# Mutating a minibinder against an SbtR-like regulator domain

The target is an SbtR-like C-terminal domain-containing transcriptional regulator from unclassified Actinoplanes, possibly just one domain of it.

Target sequence: MAVGTIFRHFPTKADLLTAIMKRLQANLITAAEELSGPDGLHRYFDIILQEAAEKRSVAALVELQLPEAVGQLRQTVGSLLKQAQDAGTVSRTIELPEVMALLVSLCQGALTGGWDEQLRKRTLNIVIAGLKP

Starting binder sequence (87 residues): LSEELRKELERRQREAKERFKREFNRGMDELMKYLEKKLEKKAKTGKYSEEELIMMALDKGEAFVDYKLSEYYDDLRRIREEVLRKQ

Computed backbone of the complex, before any changes:
Amino acid sequence: MAVGTIFRHFPTKADLLTAIMKRLQANLITAAEELSGPDGLHRYFDIILQEAAEKRSVAALVELQLPEAVGQLRQTVGSLLKQAQDAGTVSRTIELPEVMALLVSLCQGALTGGWDEQLRKRTLNIVIAGLKP
Amino acid sequence: LSEELRKELERRQREAKERFKREFNRGMDELMKYLEKKLEKKAKTGKYSEEELIMMALDKGEAFVDYKLSEYYDDLRRIREEVLRKQ
Repeated sequence: MAVGTIFRHFPTKADLLTAIMKRLQANLITAAEELSGPDGLHRYFDIILQEAAEKRSVAALVELQLPEAVGQLRQTVGSLLKQAQDAGTVSRTIELPEVMALLVSLCQGALTGGWDEQLRKRTLNIVIAGLKP
Repeated sequence: LSEELRKELERRQREAKERFKREFNRGMDELMKYLEKKLEKKAKTGKYSEEELIMMALDKGEAFVDYKLSEYYDDLRRIREEVLRKQ
């Protein structure tokens, strides 16, 4: 009988929360693995913004700022940013902290403002246009 | 928005975030206690594998997180509407 097995996997509530958040964001990480090239960053923002609007728990990564979960998201965005810069679709003067700040702001605005899908997509297009060389 | 209303909005949103953090932390403690008792009971039946018990814990955890965040964002929306109504 595996009494105590759960707590071997989740010794603290922080460990449990980390596992919950990893599962909630798993689709986002997997979706990024399928994205590449000059518009990969734009497409990933679209996915994240849509998921945040539809699954409030996923947007929690932004609000709770859990270091491990945010770190994986940041690495994914960083990879797509570099690819877009190498392809010439995003200015090389744009840095990862700026991109992350924009993503967080968009998610928070959409959630607190109750943006519909059209407003989310139009706002995202404006932000992405501002990243161009 | 007037400077006074902007400051009120920021204050109330900051207070709501701090309350959410405290209640979320307390709720996680309660969740851990609940899962310990419930999943130990299920483990004793011999009907569930270790993997199934872990998935049940994560299912309950996701529902908890979803509920608390929905409550928090509803609070933020309510606060914004109340402040804007004063404008």

The site is mostly helical. Binder helix 1 lies along target I6, K13, L16, L17 and L64, while helix 2 runs from target H9 and F10 past R23 to R56, A60 and L111. Every structure and binding effect here, however plausible, is computed and not measured.

Mutations always refer to the binder. Each mutant is compared with the template, the best design so far, which is initially the starting binder.

## D29E

Q: D29 on helix 1 forms a salt bridge with target K13. Is D29E expected to enhance or reduce affinity?

A: Neither, and the template stays. E29 makes the same bridge, so the flexible lysine probably accommodates either length of acid.

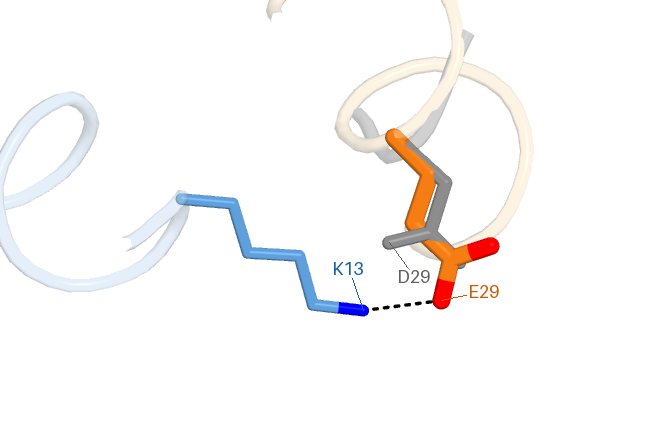
D29E beside target K13, with the old side chain gray, the new one orange and target residues blue. These views use one predicted model apiece and draw its polar contacts as dashes; the text follows the consensus of the predictions, so the two can differ.

## F24L, D29F, A43P and E62Y

Q: F24 touches target L17 and L64, D29 pairs with target K13, and A43 has no steady partner. On helix 2, E62 pairs with target R23 and touches L24. Does predicted binding survive these mutations intact?

A: No, it weakens, and the template stays. Binder L24 keeps its partners and P43 has none. F29 meets target F7, and Y62 meets target I20 and L24. Both salt bridges are gone, and the aromatic contacts may be poor compensation.

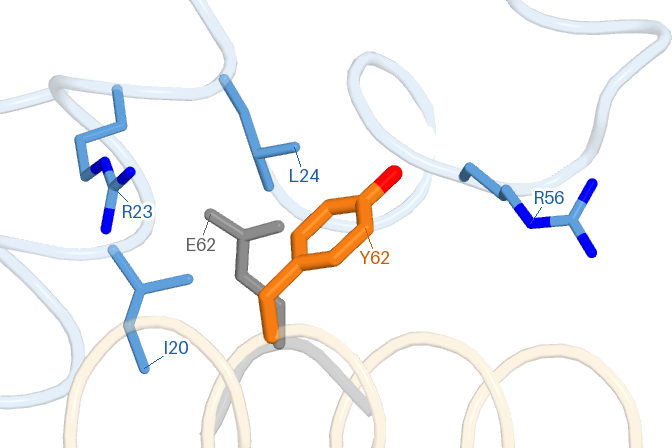
E62Y with target I20, R23, L24 and R56.

## M28W, I54V, E62L and Y73Q

Q: M28 lies against target K13, L16 and L17, and I54 against target H9 and F10. E62 pairs with target R23, while Y73 hydrogen-bonds to target E63 and touches L111. Should this set go into affinity maturation?

A: No; it seems to undermine predicted binding severely. The complex cannot be modelled reliably, so the new contacts are unknown. Disturbing so much of the interface at once may be the problem.

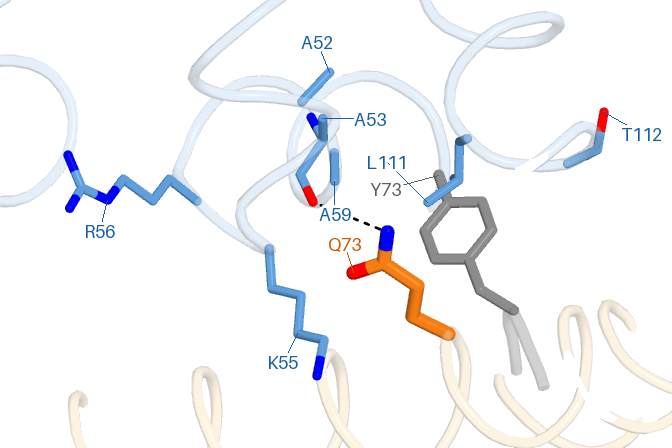
Y73Q with target R56, A59, L111 and T112.

## E36I, M55W and S70Y

Q: E36 on helix 1 grazes target F7, while M55 and S70 on helix 2 graze target R23 and R56, respectively. What is the expected outcome relative to the template?

A: Likely comparable, so nothing is adopted. I36 reaches target I6 and W55 leans on target R23, but Y70 remains marginal. Extra bulk at these fringe positions apparently adds little.

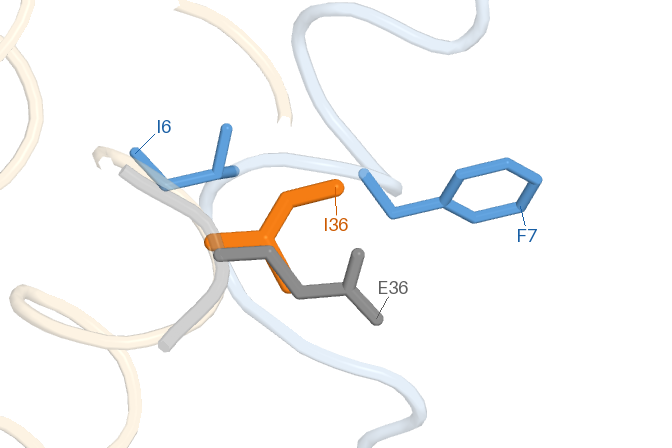
E36I with target I6 and F7.

## E36D, L58I, D59P and L76F

Q: L58 nestles among target F10, A19, I20 and R23, and D59 pairs with that arginine. E36 and L76 only brush target F7 and T112, respectively. Could these mutations give a tighter hold?

A: No, the predicted hold stays similar, and the template stands. I58 retains only target A19 and R23, and P59 loses the bridge. D36 meets target I6 and F7, and F76 meets target T112, so gains may offset losses.

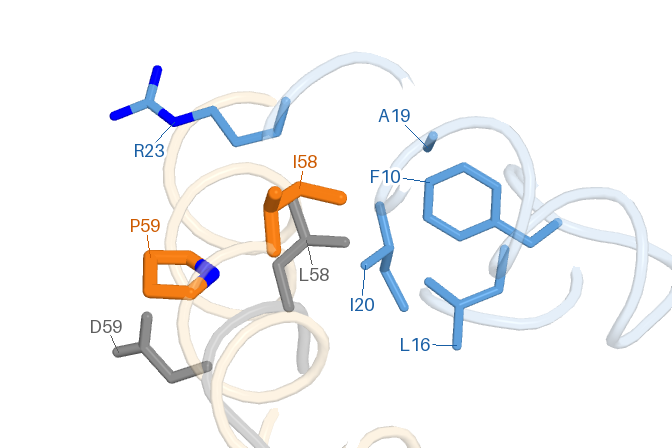
L58I and D59P with target F10, A19, I20 and R23.

## F20V, M28W and D29K

Q: On helix 1, F20 touches target L64, M28 covers target K13, L16 and L17, and D29 pairs with K13. Is this set expected to enhance or reduce affinity?

A: It is expected to reduce it greatly, and is dropped. V20 loses its contact, though W28 keeps its partners and hydrogen-bonds to the target K13 backbone. K29 replaces an attraction to that lysine with a like charge, a plausible contributor to the decline.

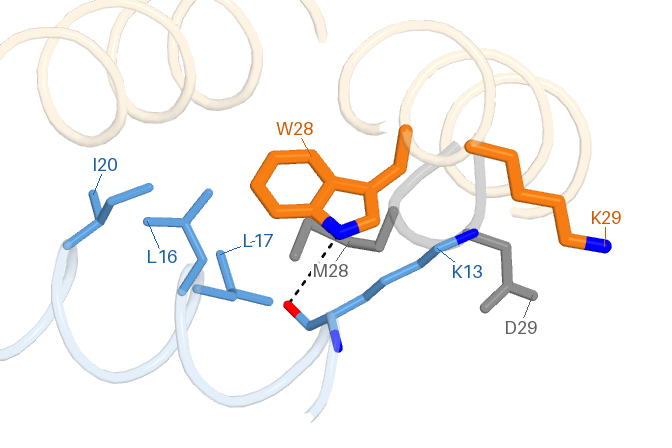
M28W and D29K with target K13, L16, L17 and I20.

## L58A

Q: L58 on helix 2 contacts target F10, A19, I20 and R23. Does predicted binding survive L58A intact?

A: Yes, essentially intact, and the template stays. A58 touches only target R23. A well-surrounded side chain, it seems, need not contribute much.

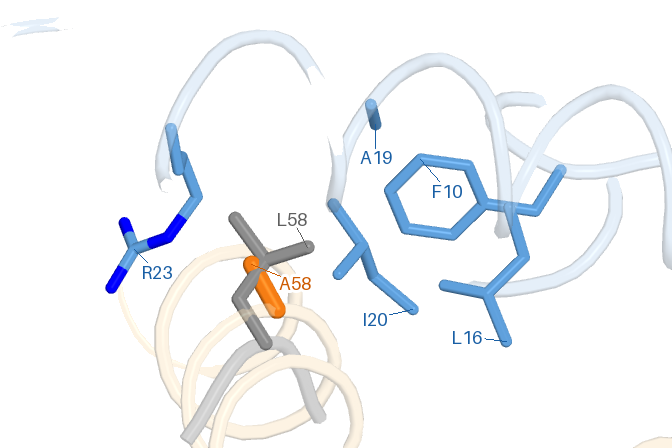
L58A with target F10, A19, I20 and R23.

## M28Q, D29W, E50G and V65Y

Q: M28 and D29 both engage target K13, with M28 also covering L16 and L17. E50 touches target T5 and hydrogen-bonds to H9, while V65 skims target L17, I20, L24 and A60. Should this set go into affinity maturation?

A: No; predicted binding falls sharply, and no trustworthy arrangement emerges. Removing two acids and a hydrophobic side chain could all matter, but the effects cannot be separated.

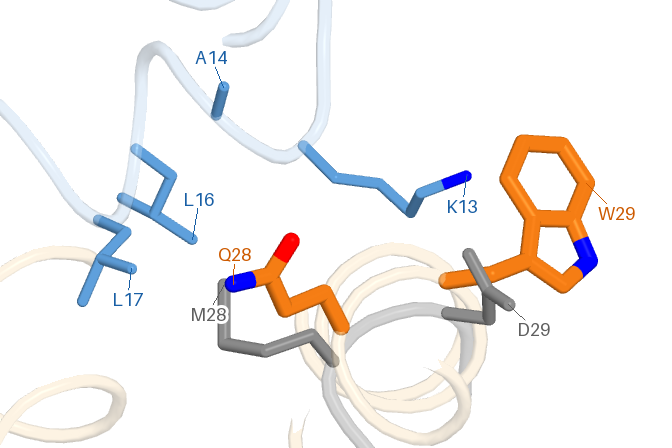
M28Q and D29W with target K13, A14, L16 and L17.

## V65L

Q: V65 on helix 2 makes only glancing contact with target L17, I20, L24 and A60. What is the expected outcome of V65L relative to the template?

A: Likely improved, and this mutant becomes the template. L65 rests against target L17 and S57, probably filling space that valine leaves open. Nearby, E62 gains a salt bridge to target K55 and D66 hydrogen-bonds to the target R56 backbone, although helix 1 sheds some contacts.

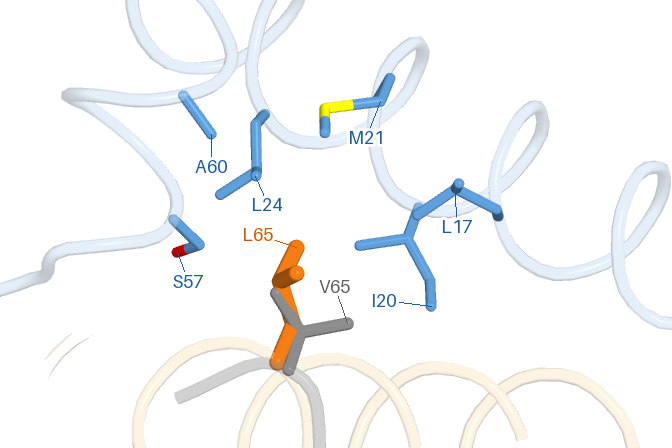
V65L with target L17, I20, M21, L24, S57 and A60.

## F24L, M32V, E50Q and E62Y

Q: F24 touches target L17, and M32 touches target F10, T12, K13 and L16. E50 now pairs with target R8, and E62 with target R23 and K55. Could these mutations tighten the hold?

A: No, a far looser hold is predicted, and the template stays. The binder's placement is too uncertain to read contacts. Neutralizing two acids that face basic residues is one possible cause, and shortening M32 is another.

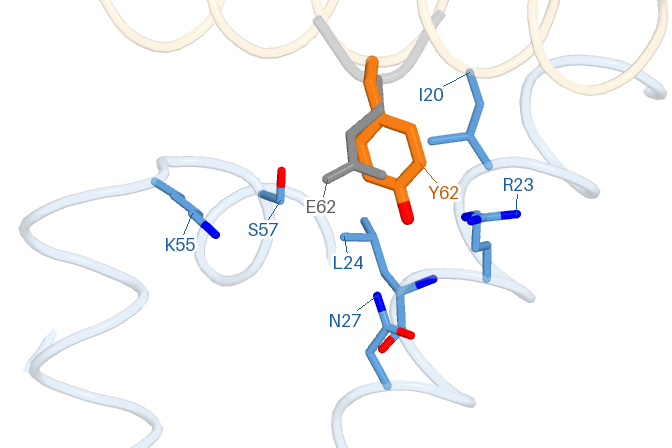
E62Y with target I20, R23, L24 and K55.

## I54V

Q: I54 on helix 2 sits against target H9 and F10. Is I54V expected to enhance or reduce affinity?

A: Neither, so the template keeps isoleucine. V54 reaches both rings, suggesting that the extra carbon is dispensable.

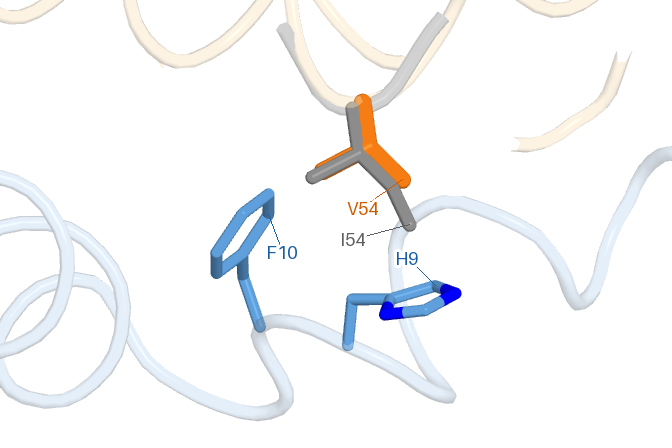
I54V with target H9 and F10.

## I54K, L58F and D66V

Q: I54 touches target H9 and F10, and L58 touches target F10, A19, I20 and R23. D66 hydrogen-bonds to target R56 and S57. Does predicted binding survive these helix 2 mutations intact?

A: Yes, with no clear gain, so the template stands. K54 and F58 keep the same neighbors, with lysine presumably using its hydrocarbon stem. V66 merely rests on target R56, but contacts restored on helix 1 may balance the lost hydrogen bonds.

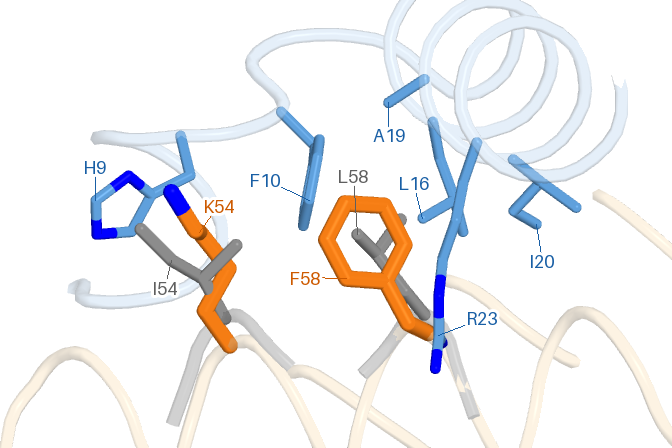
L58F and I54K with target H9, F10, A19, I20 and R23.

## K17Y, M55Q and L69M

Q: K17 on helix 1 has no steady partner in this template. M55 grazes target R23, and L69 lies on target R56 and A60. Should this set go into affinity maturation?

A: Yes; it seems to boost predicted binding, and all three enter the template. Y17 remains unengaged, Q55 hydrogen-bonds to target R23, and M69 keeps leucine's partners. L65 also gains target M21 and A60. The new bond and closer fit may both help, though no mutation can take sole credit.

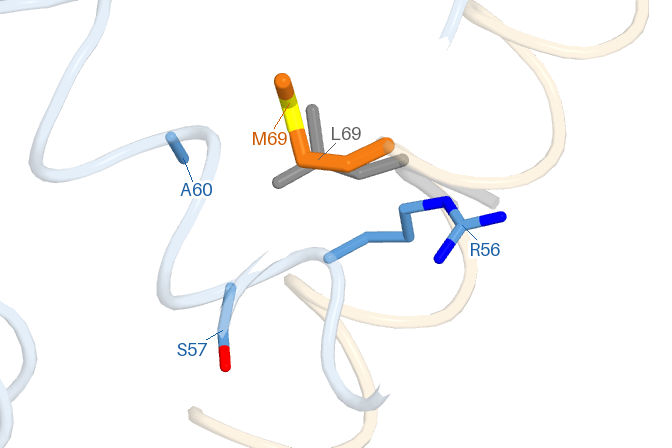
L69M with target R56, S57 and A60.

## Q13E, F24L, N25D and S70G

Q: Q13 has no steady partner, F24 touches target L17, and the N25 backbone hydrogen-bonds to target K13. S70 just brushes target R56. What is the expected outcome relative to the template?

A: Likely improved, and all four are carried forward. E13 makes no steady contact, while binder L24 and G70 sit at the margin. D25 forms a salt bridge with target K13, and D66 gains one with target R56. Better charge pairing is a reasonable explanation, though nothing isolates it. Note that F24L also appears in two weaker mutants, so those results cannot simply be blamed on it.

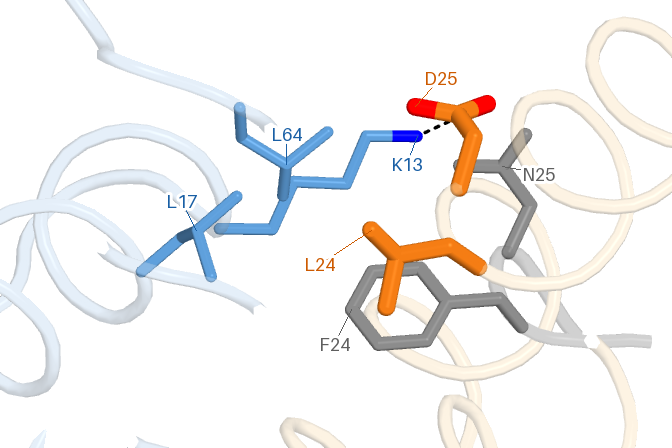
N25D and F24L with target K13, L17 and L64.

## M69F

Q: M69 on helix 2 lies across target R56, A59 and A60. Could M69F give a tighter hold?

A: No, a looser hold is predicted, and methionine stays. F69 reaches target E63 and L64 but loses A59, and the D66 backbone loses a hydrogen bond to target R56. A rigid ring may fit this surface less comfortably than leucine or methionine does.

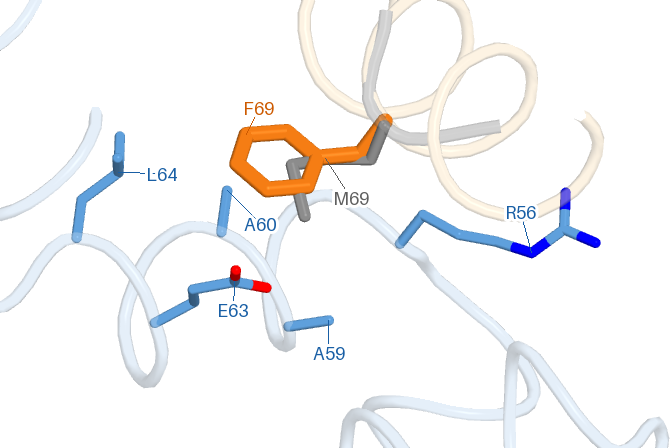
M69F with target R56, A59, A60, E63 and L64.

## D25W, I54Y and L65H

Q: D25 pairs with target K13, I54 touches target H9 and F10, and L65 touches target M21, S57 and A60. Is this set expected to enhance or reduce affinity?

A: Neither, and the template stays. W25 trades the bridge for contact with target K13 and A14, while Y54 keeps its neighbors. H65 touches target L17 and M21 and hydrogen-bonds to S57. These new interactions may make up for those lost.

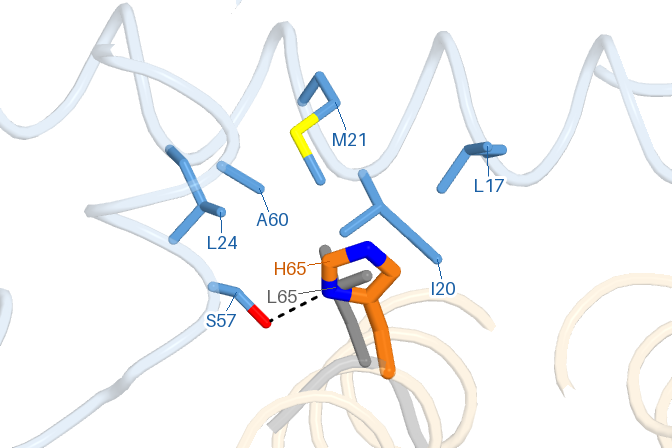
L65H with target L17, M21, S57 and A60.

## What this target wants from a binder

The best design carries Q13E, K17Y, F24L, N25D, M55Q, V65L, L69M and S70G. It is predicted to bind far better than the starting binder, with a confidently modelled interface.

Final binder sequence: LSEELRKELERREREAYERFKRELDRGMDELMKYLEKKLEKKAKTGKYSEEELIQMALDKGEAFLDYKMGEYYDDLRRIREEVLRKQ

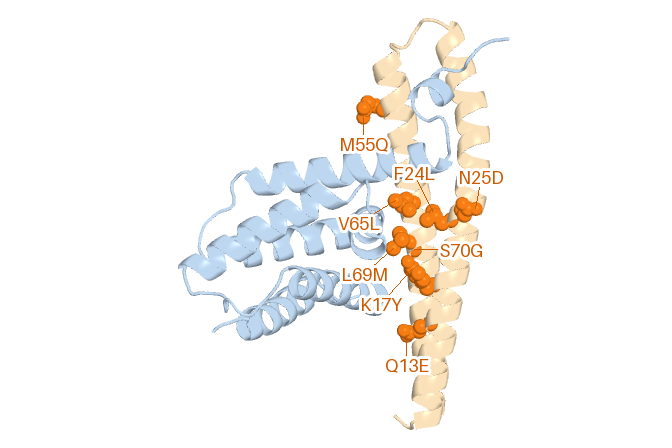
The final complex, with the target pale blue, the binder pale orange and side chains that differ from the start as orange spheres.

The predictions favor acids facing the target's basic residues: binder D25 and D29 at K13, E50 at R8, E62 at R23 and K55, and D66 at R56. Position 29 accepts either acid. Every mutant that removes the charge at 29, 50 or 62 fares worse, always alongside other changes, whereas the acids at 25, 59 and 66 appear more replaceable.

Hydrophobic contact comes from binder M28 and M32 around target L16, and from L65 and M69 around target A60. Leucine in place of valine at 65 is the clearest single predicted gain. Binder Q55 adds a hydrogen bond to target R23, and Y73 adds one to target E63 while covering L111. Positions 54 and 58 tolerate varied side chains.

The predictions argue against phenylalanine at 69 and, less directly, against replacing M28 or setting a positive charge opposite target K13.